# A minibinder against a Ycf48/Hcf136-like protein

The starting design is a 75-residue minibinder directed at a photosynthesis system II assembly factor Ycf48/Hcf136-like domain-containing protein from Bdelloidea. The target sequence may represent a single domain.

Target: MTIHFIWIQNSSTRGSNVLIEKGDGRQARVRNGETDGVNWEVPRWTSGQRLIVNNNGPRIWFVDRDNALLVSTDEGNSWHHYMAIRGGDRYGMMIRDDGVAFQKL

Starting design: MKIEFEELEKEFEKKGLKTAEEKSKFIDELIEENLKKNPKKSDGYIYFVYFYLDKNGKLIFEFFGEPKKKKRRKQ

Modelled complex:
């Protein structure tokens, strides 16, 4: 079982919309100061899908590989081990101008 | 707690941590040590894991707590 982002909040200050997408066709647009309250699961490496948070500032990709949350800031060219994925963990994500913060729920 | 991700990766290699489980355990221990020195894990705080680029383009991993606040709900 992978990480669930129960909500994703656009906390950026630059007035940009944040596009959230997963390669299965699901997309959401979150305006500055708004929150998407729909649950987002991080896709597994083998699916070929990635959870993409695309802001005019940070473009951050997420994937679950071997029960680790990996992060890329270069569109999947390199991946960094960010944290363990533990079954049932639930987070809120806040997107900021320079990065992302996870609040454990 | 605040650490450059490059330094964290150097510690992974120095200690021979190769699997996701090993790396995650190390990070958990760092967080636990930080919590022992600082605000308690009690219900009074909200904890964050933060990932960002600093002014020099370095990738930063940060763990911190903030006191809980009751805020007005916006529509």
């Amino acid at each position: 079982m992978t990480i669930h982002f129960i909500w994703i909040q656009n906390s950026s200050t630059r007035g940009s919309n944040v596009l959230i997408e997963k390669g299965d066709g699901r997309q959401a647009r979150v305006r500055n100061g708004e929150t998407d309250g729909v649950n987002w699961e991080v896709p597994r490496w083998t699916s070929g899908q990635r959870l993409i948070v695309n802001n005019n500032g940070p473009r951050i990709w997420f994937v679950d590989r071997d029960n680790a949350l990996l992060v890329s800031t270069d569109e999947g060219n390199s991946w960094h081990h960010y944290m363990a994925i533990r079954g049932g963990d639930r987070y809120g994500m806040m997107i900021r101008d320079d990065g992302v913060a996870f609040q454990k729920l | 707690m605040k650490i450059e991700f490059e330094e964290l990766e150097k510690e992974f290699e120095k200690k021979g941590l190769k699997t996701a489980e090993e790396k995650s355990k190390f990070i958990d221990e760092l967080i636990e040590e930080n919590l022992k020195k600082n605000p308690k894990k009690s219900d009074g705080y909200i904890y964050f894991v933060y990932f960002y680029l600093d002014k020099n383009g370095k990738l930063i991993f940060e763990f911190f707590g903030e006191p809980k606040k009751k805020k007005r709900r916006k529509q």

Every structure and binding outcome described here is computed rather than measured.

The binder's second strand pairs with the target, its Val49, Phe51 and Leu53 forming backbone hydrogen bonds with target Phe102, Val100 and Asp98. Its first helix and third strand meet the target around His80 and Tyr82, while its second helix lies over target Ala68, His81 and Ala84. Each round makes replacements in the baseline, the best binder so far, and is judged against it.

## The paired strand and its neighbours

In round 1, changing aspartate 28 to valine and phenylalanine 51 to tyrosine is predicted to make the binder hold the target less strongly. In the baseline, Asp28 forms a salt bridge with target Arg86, and Phe51 nestles among target Ile60, Val71, Thr73, Tyr82 and Val100. A hydroxyl may be costly in that largely nonpolar pocket, but the variant cannot be placed reliably, and neither replacement is tested alone.

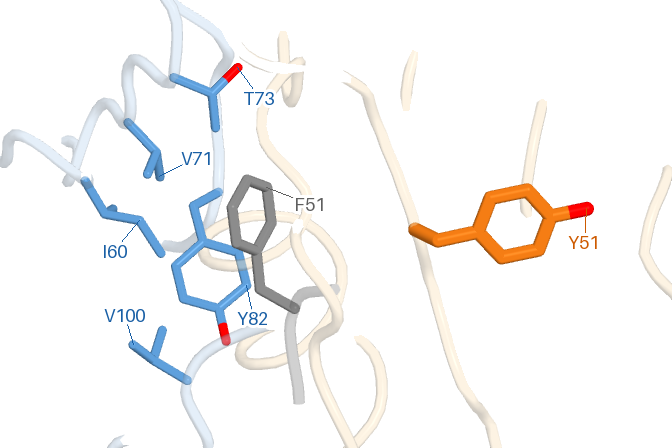
Phenylalanine 51 (gray) to tyrosine (orange), laid onto the earlier pose, with target Ile60, Val71, Tyr82 and Val100 (blue). Dashes in these pictures mark polar contacts in a single prediction; the text goes by what most predictions agree on, which may be fewer bonds.

Round 2 concerns isoleucine 46 to methionine and leucine 53 to tyrosine: predicted binding worsens. Binder Ile46 rests against target Gln103, and Leu53 secures the other end of the strand pairing. Because that bond uses the backbone, a bulky ring could disturb it only indirectly, and the variant's pose is too uncertain to tell.

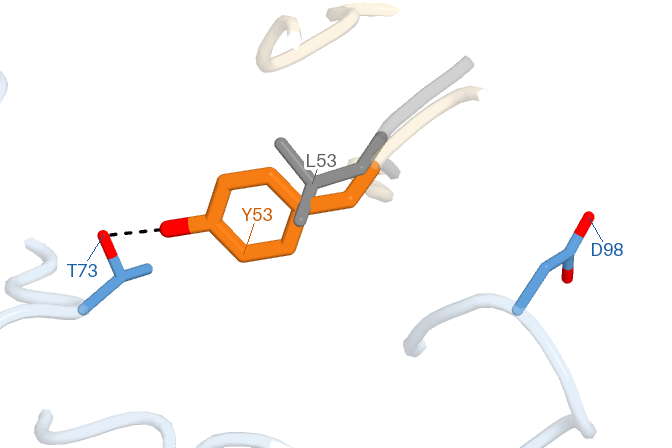
Leucine 53 to tyrosine, beside target Thr73 and Asp98.

For the round 3 variant, with lysine 23 to aspartate, isoleucine 46 to methionine, and phenylalanines 51 and 61 to tryptophan, computed affinity falls. Binder Lys23 originally leans on target His81, Ile46 on Gln103, and both phenylalanines on Tyr82. Two larger rings may crowd that shared neighbour, though no dependable structure shows it.

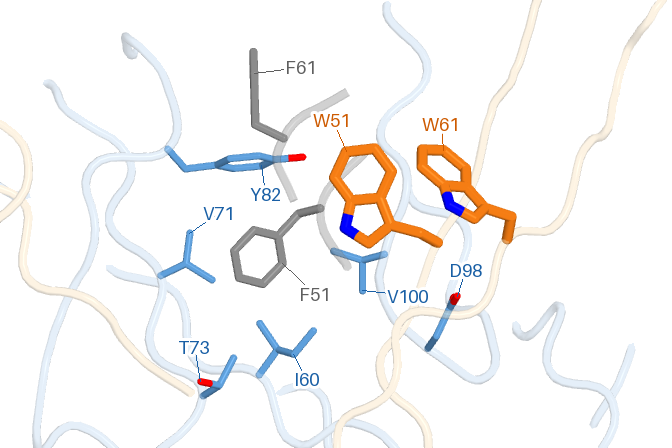
Phenylalanines 51 and 61 to tryptophan, laid onto the earlier pose near target Ile60, Val71, Tyr82 and Val100.

In round 4, tyrosine 47 to histidine with leucine 59 to phenylalanine is predicted to disfavor complex formation. Binder Tyr47 only grazes target Phe102 through Lys104, whereas Leu59 lies against target His80. The closer contact makes position 59 the likelier cause, but the new side chains cannot be located with confidence.

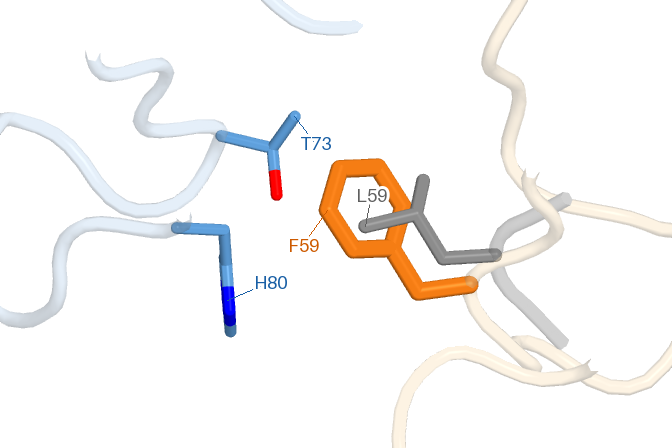
Leucine 59 to phenylalanine, near target Thr73 and His80.

Following lysine 23 to phenylalanine, phenylalanine 48 to aspartate, phenylalanine 51 to tyrosine and leucine 53 to phenylalanine in round 5, modelled binding is reduced. Besides revisiting positions that meet target His81, Asp98 and the pocket, this puts a charge where binder Phe48 covers target Met94 and Gln103. Aspartate plausibly suits that patch poorly, although the pose is unresolved and any of the four could contribute.

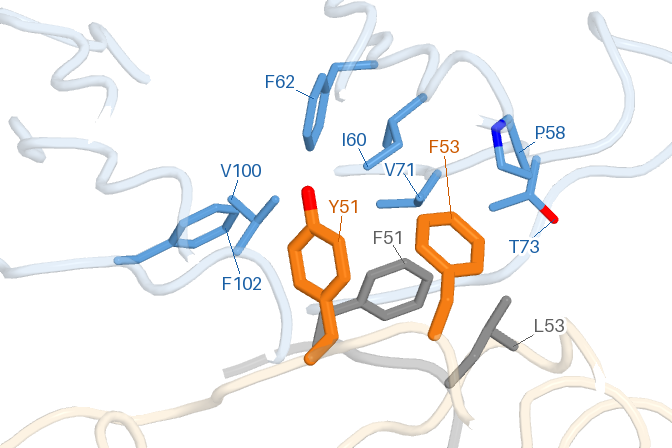
Phenylalanine 51 to tyrosine and leucine 53 to phenylalanine, among target Pro58, Ile60, Val71, Thr73 and Val100.

Per the model, binding after valine 49 to isoleucine in round 6 moves upward. Like valine, Ile49 touches target Tyr82 and hydrogen-bonds through its backbone to target Tyr82 and Phe102. Its packing against Phe102 lapses, while binder Ala20 gains contact with target Asp66. Isoleucine keeps the beta-branching that suits a strand and adds a carbon, perhaps improving the fit, but the contacts do not clearly explain the gain. This variant becomes the baseline.

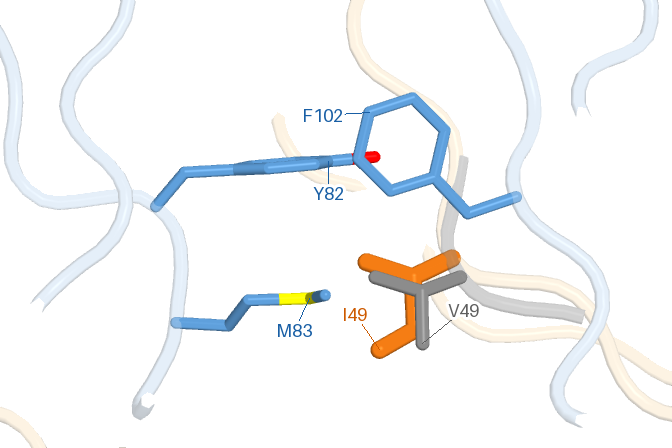
Valine 49 to isoleucine, with target Tyr82, Met83 and Phe102.

If round 7 changes tyrosine 47 to histidine and isoleucine 49 to leucine, the binder is expected to bind about as strongly. His47 remains peripheral, Leu49 reproduces isoleucine's contacts, and binder Ser24 gains a hydrogen bond to the backbone of target Ala84. The apparent tolerance of His47 strengthens the suspicion of Phe59 in round 4. Neither replacement is kept.

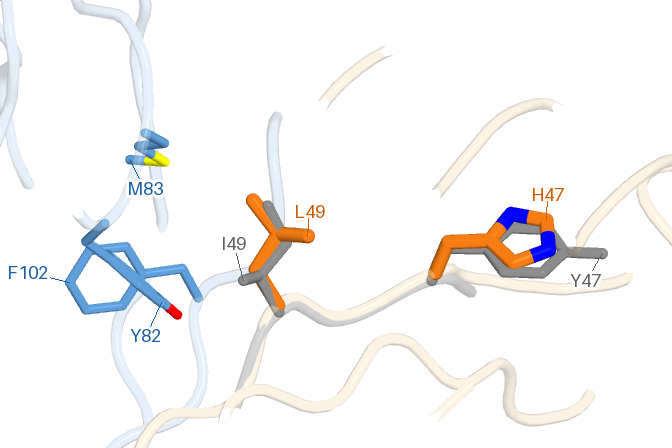
Isoleucine 49 to leucine and tyrosine 47 to histidine, near target Tyr82, Met83 and Phe102.

## The aromatic side chains of the sheet

Round 8 concerns glutamate 9 to serine, isoleucine 49 to valine, tyrosine 50 to phenylalanine and phenylalanine 61 to methionine: predicted binding worsens sharply. In the baseline, Glu9 hydrogen-bonds to target His80 and Tyr50 to target Asp98, while Phe61 meets target Tyr82. The variant shortens the first side chain, strips the second's hydroxyl, removes the third's ring and undoes round 6. Without a trustworthy pose, these effects cannot be weighed.

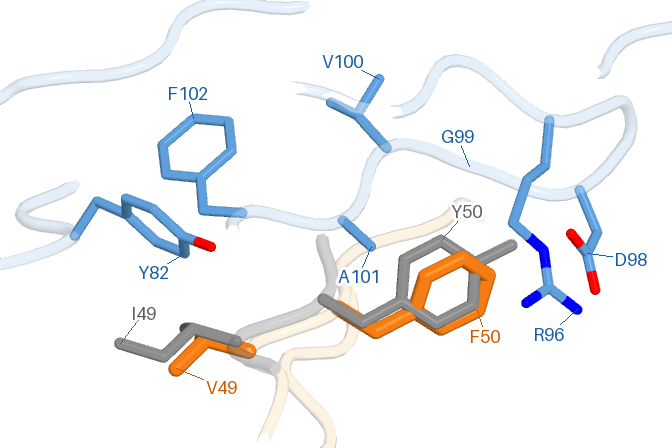
Tyrosine 50 to phenylalanine and isoleucine 49 to valine, with target Tyr82, Arg96, Asp98 and Phe102.

For the round 9 variant, with lysine 23 to glutamate, leucine 59 to tyrosine, phenylalanine 61 to glutamate and glutamate 66 to alanine, computed affinity falls steeply. The first three positions originally cover target His81, His80 and Tyr82, while binder Glu66 merely brushes target Arg96. Carboxylates may be poor substitutes against this row of rings, though the variant's placement is unreliable.

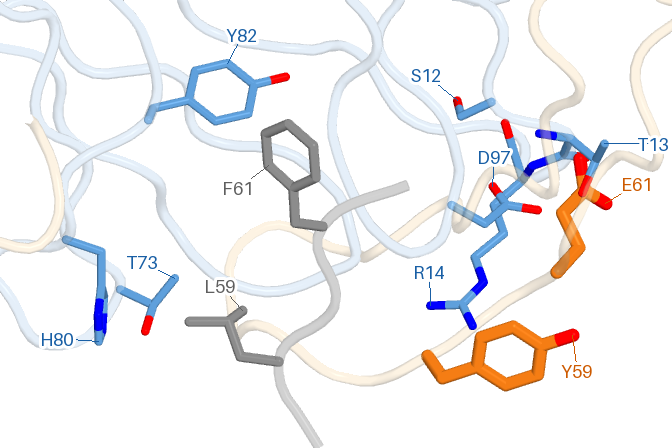
Leucine 59 to tyrosine and phenylalanine 61 to glutamate, laid onto the earlier pose near target Thr73, His80 and Tyr82.

In round 10, serine 24 to glutamate with phenylalanine 51 to glutamine is predicted to disfavor complex formation strongly. Binder Ser24 sits against target Ala84 and hydrogen-bonds to target His81, probably leaving little room for glutamate. Glutamine offers the nonpolar pocket an amide instead of a ring. Either could do harm, and no convincing arrangement emerges.

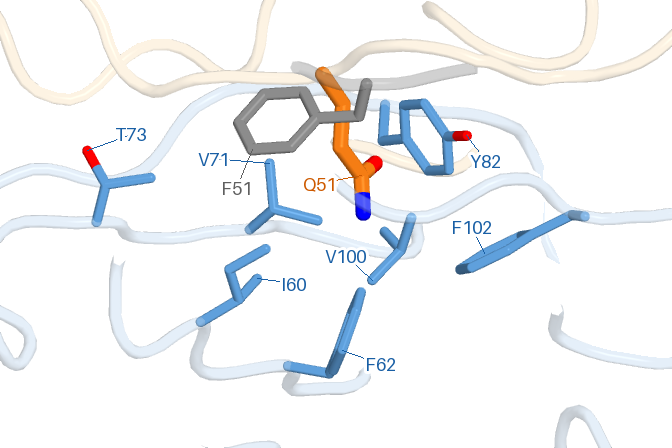
Phenylalanine 51 to glutamine, laid onto the earlier pose among target Ile60, Val71, Tyr82 and Val100.

Following tyrosine 47 to alanine and phenylalanine 48 to asparagine in round 11, modelled binding is greatly reduced. Losing Phe48's cover of target Met94 and Gln103 is a plausible cause, consistent with round 5. However, binder Tyr47 could support the fold despite its scant target contact, and the new geometry is uncertain.

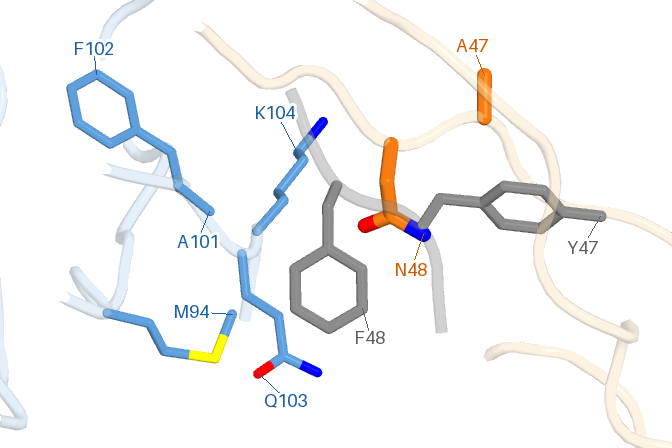
Phenylalanine 48 to asparagine and tyrosine 47 to alanine, near target Met94, Phe102 and Gln103.

Per the model, binding after serine 24 to alanine, isoleucine 46 to valine, isoleucine 49 to leucine and tyrosine 50 to glutamate in round 12 moves downward. The replacements remove the hydroxyl bonded to target His81, trim the side chain on target Gln103, and take away a ring spanning target Arg96 and Gly99 through Ala101. Leu49 appears tolerated in round 7, but with no settled pose the cause remains open.

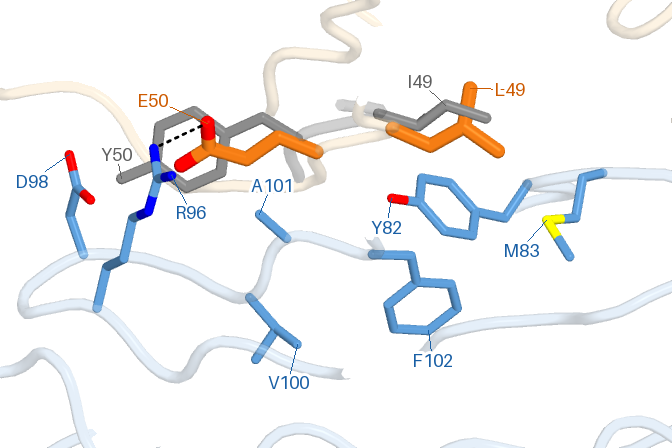
Tyrosine 50 to glutamate and isoleucine 49 to leucine, with target Tyr82, Arg96, Asp98 and Ala101.

## The helices and the polar rim

If round 13 changes alanine 20 to aspartate, aspartate 28 to serine, leucine 53 to isoleucine and lysine 74 to asparagine, the binder is expected to bind more strongly. Where Ala20 simply touches target Asp66, Asp20 forms a salt bridge with target Arg65 and a hydrogen bond with target His81, which may outweigh Asp66's nearby negative charge. Ser28 trades the bridge to target Arg86 for a hydrogen bond to the backbone of target Ala84. Ile53 keeps the strand pairing and adds contact with target Thr73, while Asn74 makes no lasting contact.

Binder Ser24 also loses its bond to target His81, settling against target Ala68 and Met83 and bonding backbone to backbone with Ala84. All four replacements enter the baseline, with individual credit unknown.

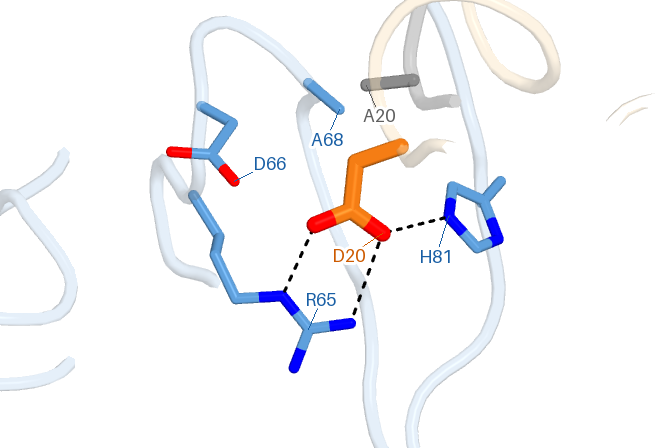
Alanine 20 to aspartate, among target Arg65, Asp66, Ala68 and His81.

Round 14 concerns phenylalanine 5 to tyrosine and tyrosine 50 to glutamate: predicted binding improves. Tyr5 retains contact with target His80 and reaches target His81, hydrogen-bonding to its backbone. Glu50 gives up some packing and the hydrogen bond to target Asp98, but forms a salt bridge with target Arg96. Binder Phe51 also gains contact with target His80. Since Glu50 features in the setback of round 12, its value may depend on its companions, or Tyr5 may supply the gain. Both are carried forward.

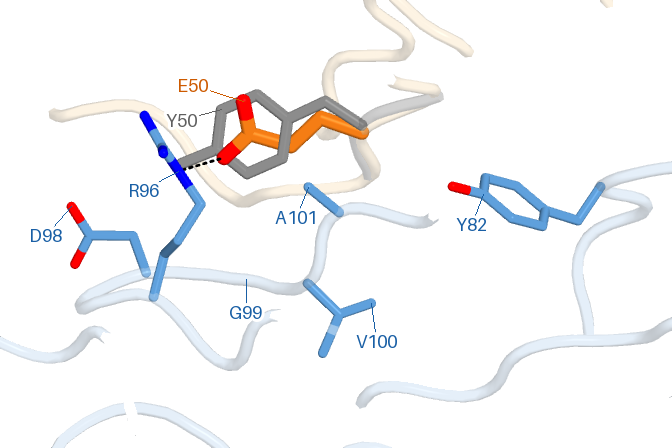
Tyrosine 50 to glutamate, beside target Arg96, Asp98 and Ala101.

For the arginine 72 to proline variant of round 15, computed affinity stays roughly level. Neither residue engages the target steadily from this loop. A salt bridge between binder Glu32 and target Arg86 disappears, suggesting that it contributes little. The baseline keeps Arg72.

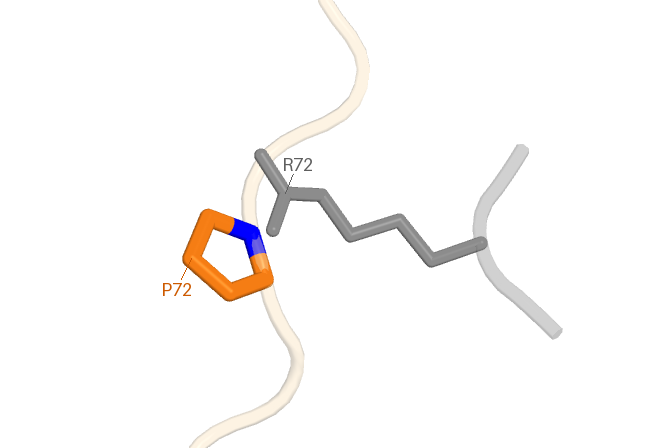
Arginine 72 to proline, with the old binder laid onto the new pose and no target residue near enough to draw.

In round 16, the combination of serine 24 to alanine, isoleucine 46 to alanine, tyrosine 52 to arginine and leucine 59 to histidine is predicted to favor complex formation. Both alanines preserve their predecessors' contacts. Tyr52 only rests against target Asp98, whereas Arg52 also answers its charge with a salt bridge. His59 stays on target His80 and adds packing and a hydrogen bond with target Tyr82; its compact polar ring may fit where phenylalanine and tyrosine are too large.

Elsewhere, binder Tyr5 gains a hydrogen bond to target His81, and Phe51 gains contact with target Val100 and Phe102. Binder Ile49 lets go of target Tyr82, and Glu50 no longer lies against target Arg96. The new polar pairings plausibly help, though none is tested alone. All four replacements are kept.

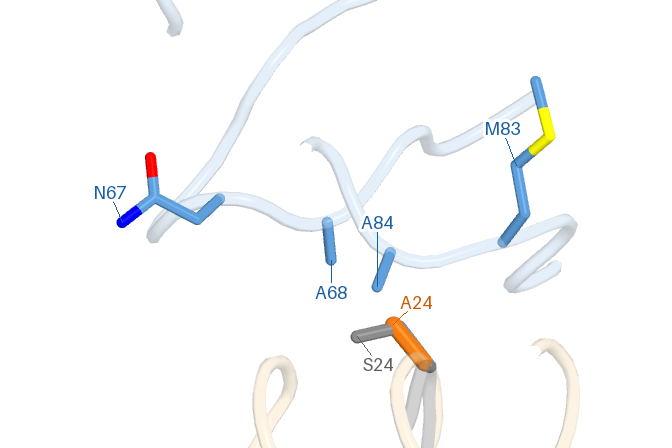
Serine 24 to alanine, near target Asn67, Ala68, Met83 and Ala84.

## The interface as a whole

The round 16 design is the best overall, with a confidently modelled interface and predicted binding far better than at the start.

Final design: MKIEYEELEKEFEKKGLKTDEEKAKFISELIEENLKKNPKKSDGYAYFIEFRIDKNGKHIFEFFGEPKKKKRRNQ

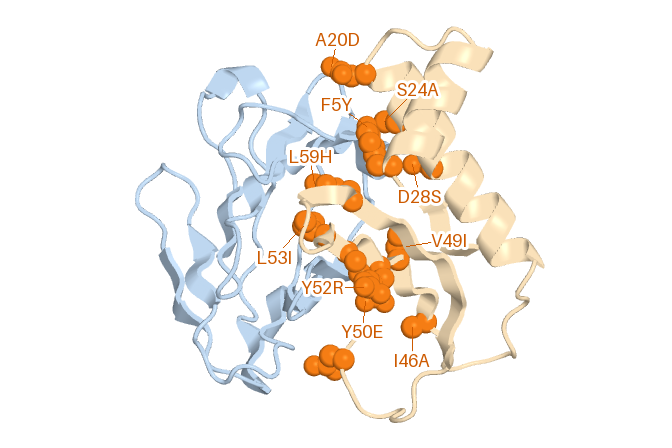
The final complex, with the target pale blue, the binder pale orange and side chains that differ from the start as orange spheres.

The predictions favor a binder strand paired with target Asp98, Val100 and Phe102. Along it, they favor phenylalanine at 51 for the nonpolar pocket, phenylalanine at 48 over target Met94, and branched aliphatic residues at 49 and 53. Isoleucine at 49 is the only gain traced to a single replacement. Around target His80, His81 and Tyr82, the preferred binder presents Tyr5, Lys23, His59 and Phe61, with a small residue at 24 against target Ala84.

At the rim, the favored design matches charges, setting Asp20 against target Arg65 and Arg52 against target Asp98. The case for binder Glu50 is weaker, since it ends up near Asp98 without its salt bridge.

Although the evidence comes from combined replacements with uncertain poses, the predictions argue against small polar residues at binder position 48, larger or more polar ones at 51, bulky rings at 53 and 59, glutamate at 24, and giving up Lys23 or Phe61.